# Mutating a minibinder against Sulfuracidifex inosine-5'-monophosphate dehydrogenase

A tryptophan at the very end of the target chain marked the binding site, which brought together two helices and both terminal loops. The target was a sequence from Sulfuracidifex inosine-5'-monophosphate dehydrogenase, and the binder was a two-helix protein of 64 residues.

Target sequence: MIMDVGELIKREPVKVAPDSSIREACVIMKREGVGSLLVESGGNPVGFFTERDVINAIANGISLDEKVSSVMTQGVVTIQADKDVSEAILLMNNEGIRHLVVVDGQGKVIGVISMREAAWALNSMTLDSSVW

Starting design: MTTNEEFRIKKKAFLKSERAFKSAKQKVRSSGNPSKDDLRELATTRAIFIEAFLDLVSFLSSIM

All structures and binding outcomes were predicted by computer from a modelled interface, and none was measured.

Initially, binder helix 1 placed F7 against target S86, E87 and L90, while N4, K11 and E18 made polar contacts. On helix 2, binder F49 and F53 met the target's C-terminal tail, and L60 and I63 lay against its helices. Each step mutated the working design, the best one found so far.

## Step 1: E18D+F49L

E18D+F49L was predicted to be strongly deleterious and was discarded. Binder D18 lost the hydrogen bond to the target's M1 backbone, plausibly because aspartate is shorter. L49 kept target V131 but exchanged W132 for L127, and binder F21 and R46 also lost W132. Either mutation could have been responsible.

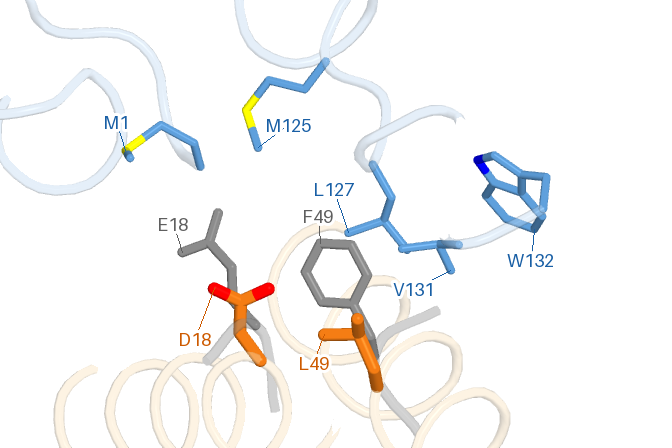
F49L and E18D, with old side chains in gray, new ones in orange, and target M1, L127, V131 and W132 in blue. Only one of the repeated predictions is pictured each time, with dashes for its possible hydrogen bonds; the discussion ignores those that don't recur across predictions.

## Step 2: E18L+M64F

The prediction for E18L+M64F was also strongly deleterious, so the starting design stayed. The variant could not be placed reliably. Leucine cannot form E18's side-chain hydrogen bond, and phenylalanine may have crowded target I89, M115 and A119, where the binder's flexible terminal methionine had rested.

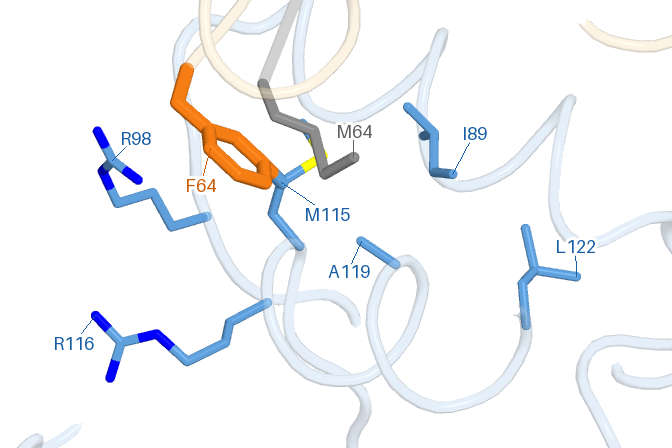
M64F beside target I89, M115 and A119.

## Step 3: K25R+F53N+S61R+M64A

K25R+F53N+S61R+M64A was predicted to be beneficial and became the working design. As the binder shifted, N53 traded broad aromatic packing for a hydrogen bond to the target's M125 backbone and contact with L127. Further along helix 2, R61 lay against target L122 and hydrogen-bonded to N123, where serine had made no lasting contact. A64 kept only target M115, and R25 had no stable partner. The new hydrogen bonds may have outweighed the lost packing, but no mutation was tested alone.

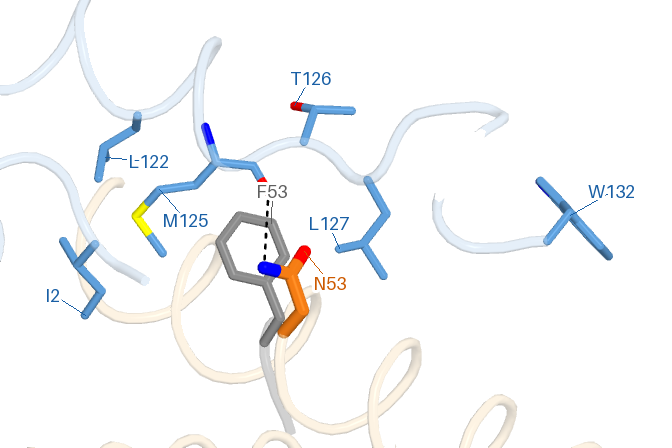
F53N among target I2, M125, L127 and W132.

## Step 4: T3I+R8E

T3I+R8E, on helix 1, was rejected with a strongly deleterious prediction. Position 3 still only grazed the target, and position 8 remained unengaged. However, binder K11 lost its bonds to target D84 and S86, and F7 lost target E87. Reversing a positive charge near this acidic patch may have unsettled it.

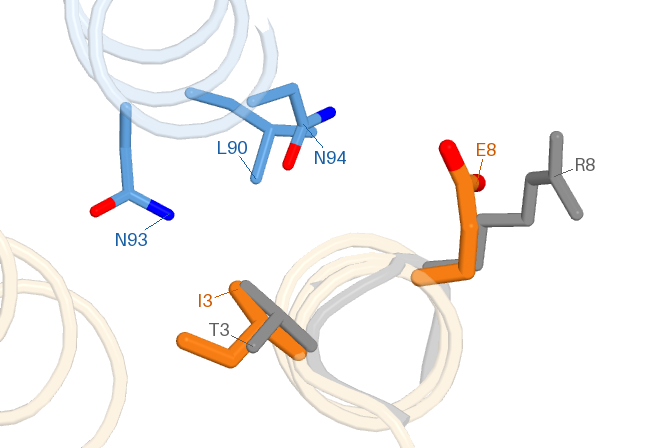
T3I and R8E with target L90, N93 and N94.

## Step 5: F7H+F14Y+A47G+I48A

Together, F7H+F14Y+A47G+I48A were predicted to be highly deleterious and were dropped. No trustworthy complex emerged to explain why. Histidine may have suited target L90 less well than the nonpolar F7, and glycine could have loosened binder helix 2.

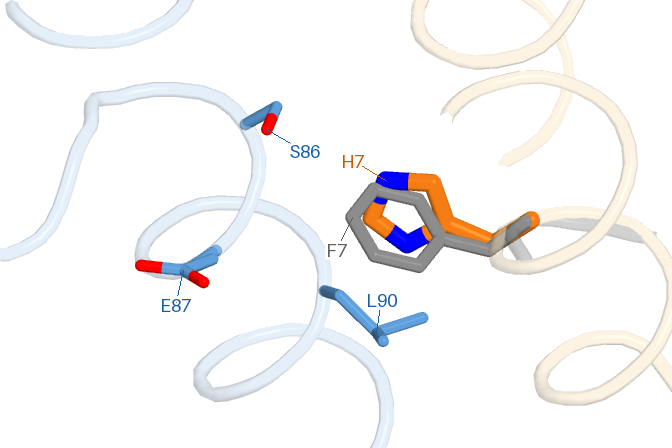
F7H, overlaid on the earlier design's pose, near target S86, E87 and L90.

## Step 6: T3I+R29Q+A47G+R61K

A strongly deleterious prediction also ruled out T3I+R29Q+A47G+R61K. Binder K61 still touched target L122 but lacked arginine's hydrogen bond to N123, and K11 lost its bond to target S86. The other mutated positions made little or no contact. Positive charge alone may not have sufficed at position 61, although T3I and A47G were also suspects.

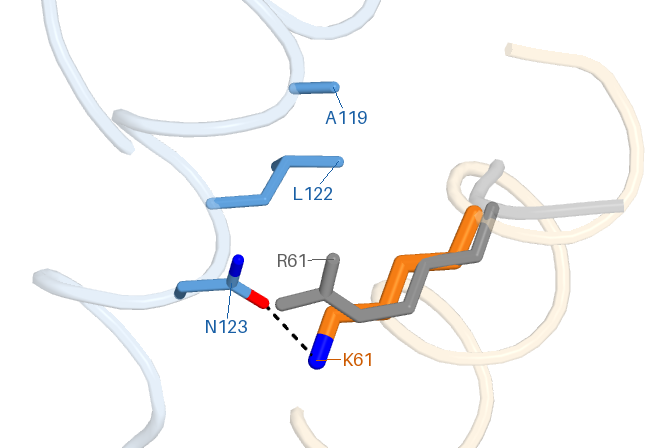
R61K alongside target A119, L122 and N123.

## Step 7: T45I+L56F+S58D+R61S

T45I+L56F+S58D+R61S was predicted to be neutral, leaving the working design unchanged. On helix 2, F56 settled against target S86 and M125, whereas leucine had only brushed the surface. S61 gave up the bond to target N123 and most contact with L122, while I45 and D58 stayed unengaged. Gains and losses may have cancelled.

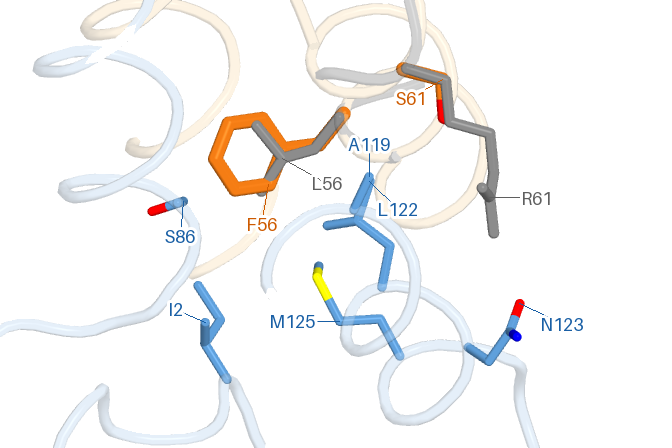
L56F and R61S with target S86, L122, N123 and M125.

## Step 8: N4R+F21S

N4R+F21S was predicted to be severely deleterious and was set aside. Binder N4 had hydrogen-bonded to target N94, and F21 had covered target V131. The variant's placement was uncertain, but a longer residue at one site and a small polar one at the other may have loosened helix 1's hold.

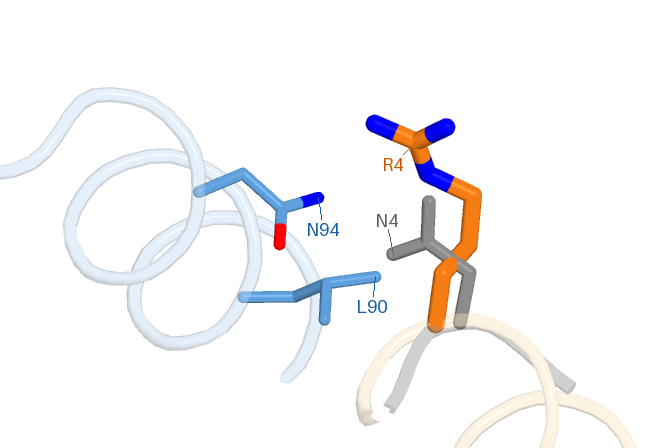
N4R next to target L90 and N94.

## Step 9: K11R+I50L+R61F+A64L

For K11R+I50L+R61F+A64L, the predicted effect was strongly deleterious, and nothing was kept. No dependable binding geometry was found. All four positions had touched the target, and although R11 preserved the charge facing target D84 and E87, F61 could not reproduce the hydrogen bond to target N123.

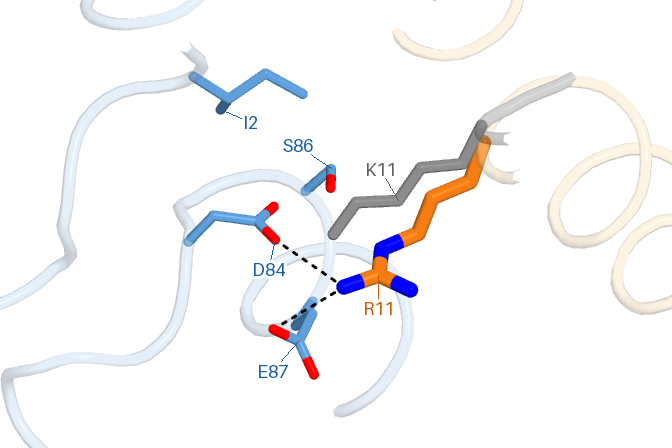
K11R near target D84, S86 and E87.

## Step 10: N4F+K11Y+F14K+L60W

N4F+K11Y+F14K+L60W was likewise predicted to be strongly deleterious and was abandoned. Without a reliable complex, only chemistry suggested reasons. The mutations removed the binder's partners for target N94, D84 and E87, put a charge where F14 had met target I2, and enlarged the side chain facing target I89 and L122.

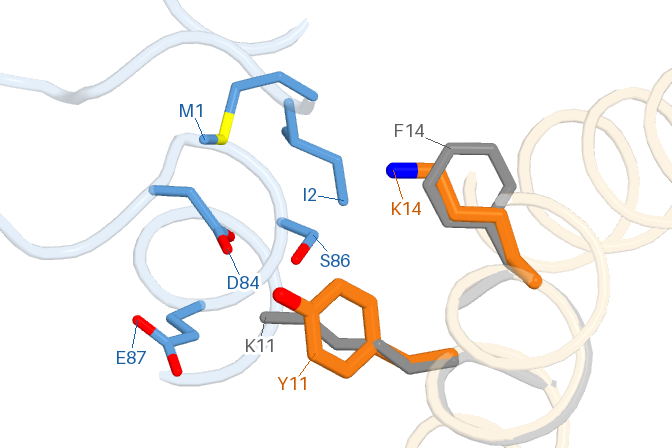
K11Y and F14K, overlaid on the earlier design's pose, with target I2, D84 and E87.

## Step 11: F7H+F49Y

F7H+F49Y drew a strongly deleterious prediction and was not retained. The binder docked differently, with H7 lacking a stable partner and position 49 leaving target L127 and V131 for L90. Greater polarity at two packing positions may have disfavored the earlier arrangement.

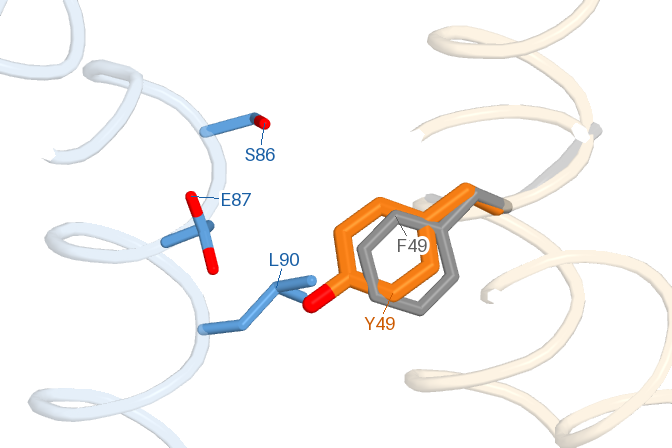
F49Y near target S86, E87 and L90, with the old binder overlaid on the new pose.

## Step 12: T3A+F7H

T3A+F7H, too, was predicted to be highly deleterious and was discarded. The binder again docked differently, and neither new residue held the target. Since T3 had been marginal, losing F7's packing against target S86, E87 and L90 seemed the likelier cause.

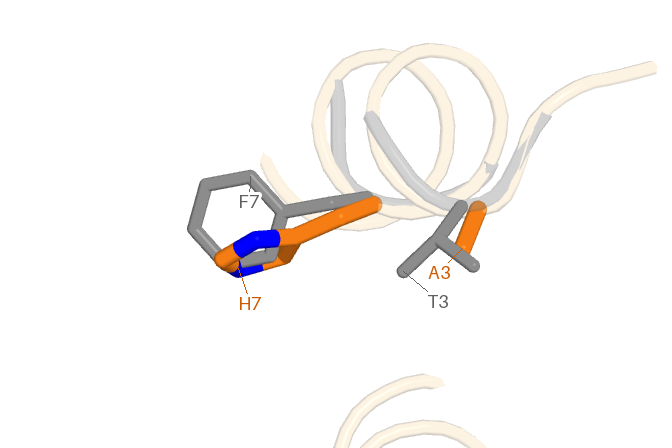
F7H and T3A, with the old binder overlaid on the new pose and no target residue near enough to draw.

## Step 13: F7H+E18K

F7H+E18K was predicted to be deleterious, though less severely, and was rejected. Binder H7 retained target S86 and L90, even hydrogen-bonding to S86, but lost E87. K18 touched target M1 without glutamate's backbone hydrogen bond. The contacts did not explain why histidine stayed in place here.

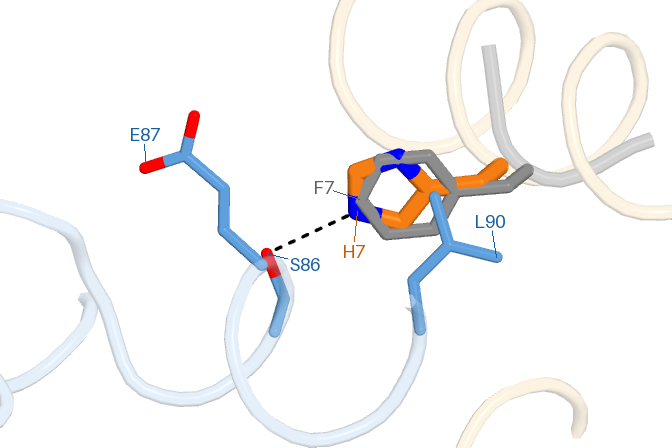
F7H against target S86, E87 and L90.

## Step 14: K11Q+I50T

A strongly deleterious effect was predicted for K11Q+I50T, which was dropped. Uncharged Q11 kept a hydrogen bond to target E87 but lost the salt bridges to D84 and E87. The smaller, polar T50 released target L127, the binder shifted, and N53 lost target M125 and L127. Both charge pairing and packing may have mattered.

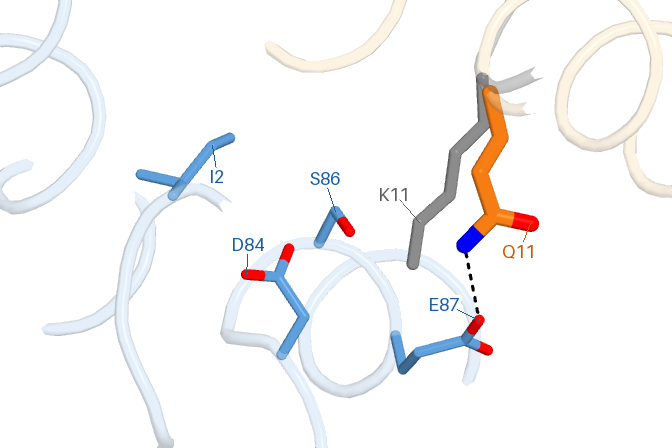
K11Q facing target D84, S86 and E87.

## Step 15: F14Y+L56F

F14Y+L56F was predicted to be beneficial and was carried forward. Binder Y14 kept target I2 and added M125, while the enlarged F56 reached target S86 and M125, although L60 lost target I89. Aromatic rings pack well against methionine, and both helices now supplied one. The result fitted the idea that other mutations had offset L56F in step 7, but did not isolate its contribution.

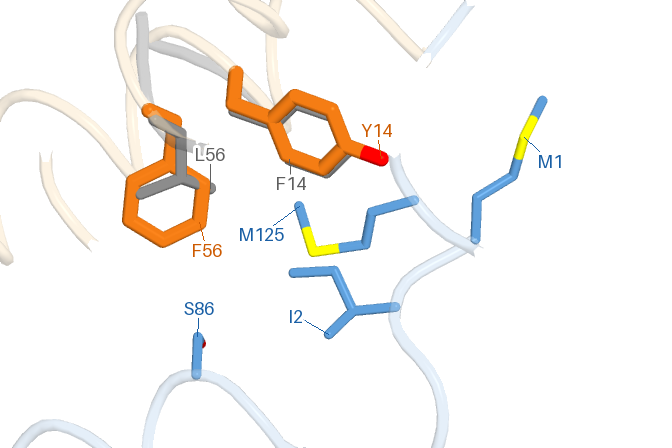
F14Y and L56F around target I2, S86 and M125.

## Step 16: K11F+R25M+R46E+F49I

K11F+R25M+R46E+F49I was predicted to be strongly deleterious and was not adopted. Its position on the target was unresolved. F11 could not form lysine's salt bridges, and E46 could not donate arginine's hydrogen bonds to the target backbone at S129 and V131. Packing by binder positions 25 and 49 against target W132 and L127 may also have suffered.

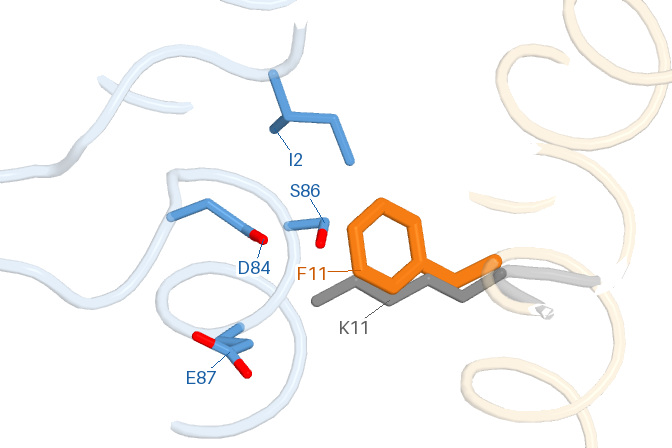
K11F, overlaid on the earlier design's pose, beside target D84, S86 and E87.

## The final design and what the target favored

The best design came from step 15 and carried F14Y+K25R+F53N+L56F+S61R+M64A. It was predicted to bind better than the start, with a confidently modelled interface.

Final sequence: MTTNEEFRIKKKAYLKSERAFKSARQKVRSSGNPSKDDLRELATTRAIFIEANLDFVSFLRSIA

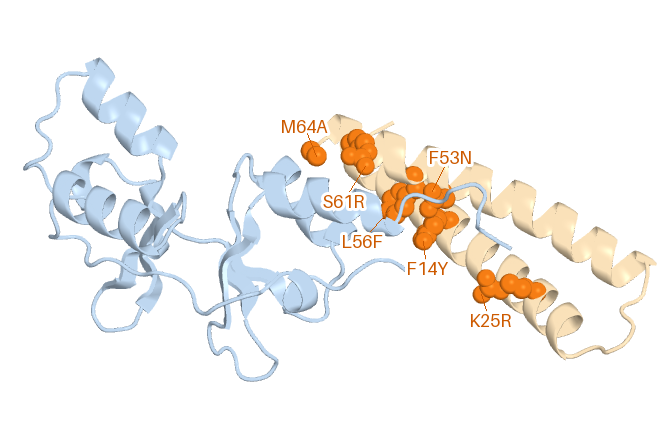
The final complex, with the target in pale blue, the binder in pale orange and mutated side chains as orange spheres.

Because mutations came in groups, preferences at single positions remained inferences. On binder helix 1, the predictions favored phenylalanine at 7 against target L90, lysine at 11 beside target D84 and E87, and hydrogen-bonding N4 and E18 for target N94 and M1. Aromatic rings at binder positions 14 and 56 suited target M125, while aliphatic L60 and I63 covered the target helices.

Toward the target's tail, the predictions favored nonpolar binder residues at 21, 49 and 50 for target L127, V131 and W132. These were paired with hydrogen-bond donors: binder R46 and N53 for the target backbone, and R61 for target N123. The predictions disfavored combinations that put histidine at binder position 7, replaced K11 or E18, introduced glycine into helix 2, or added negative charge near the target's acidic patch.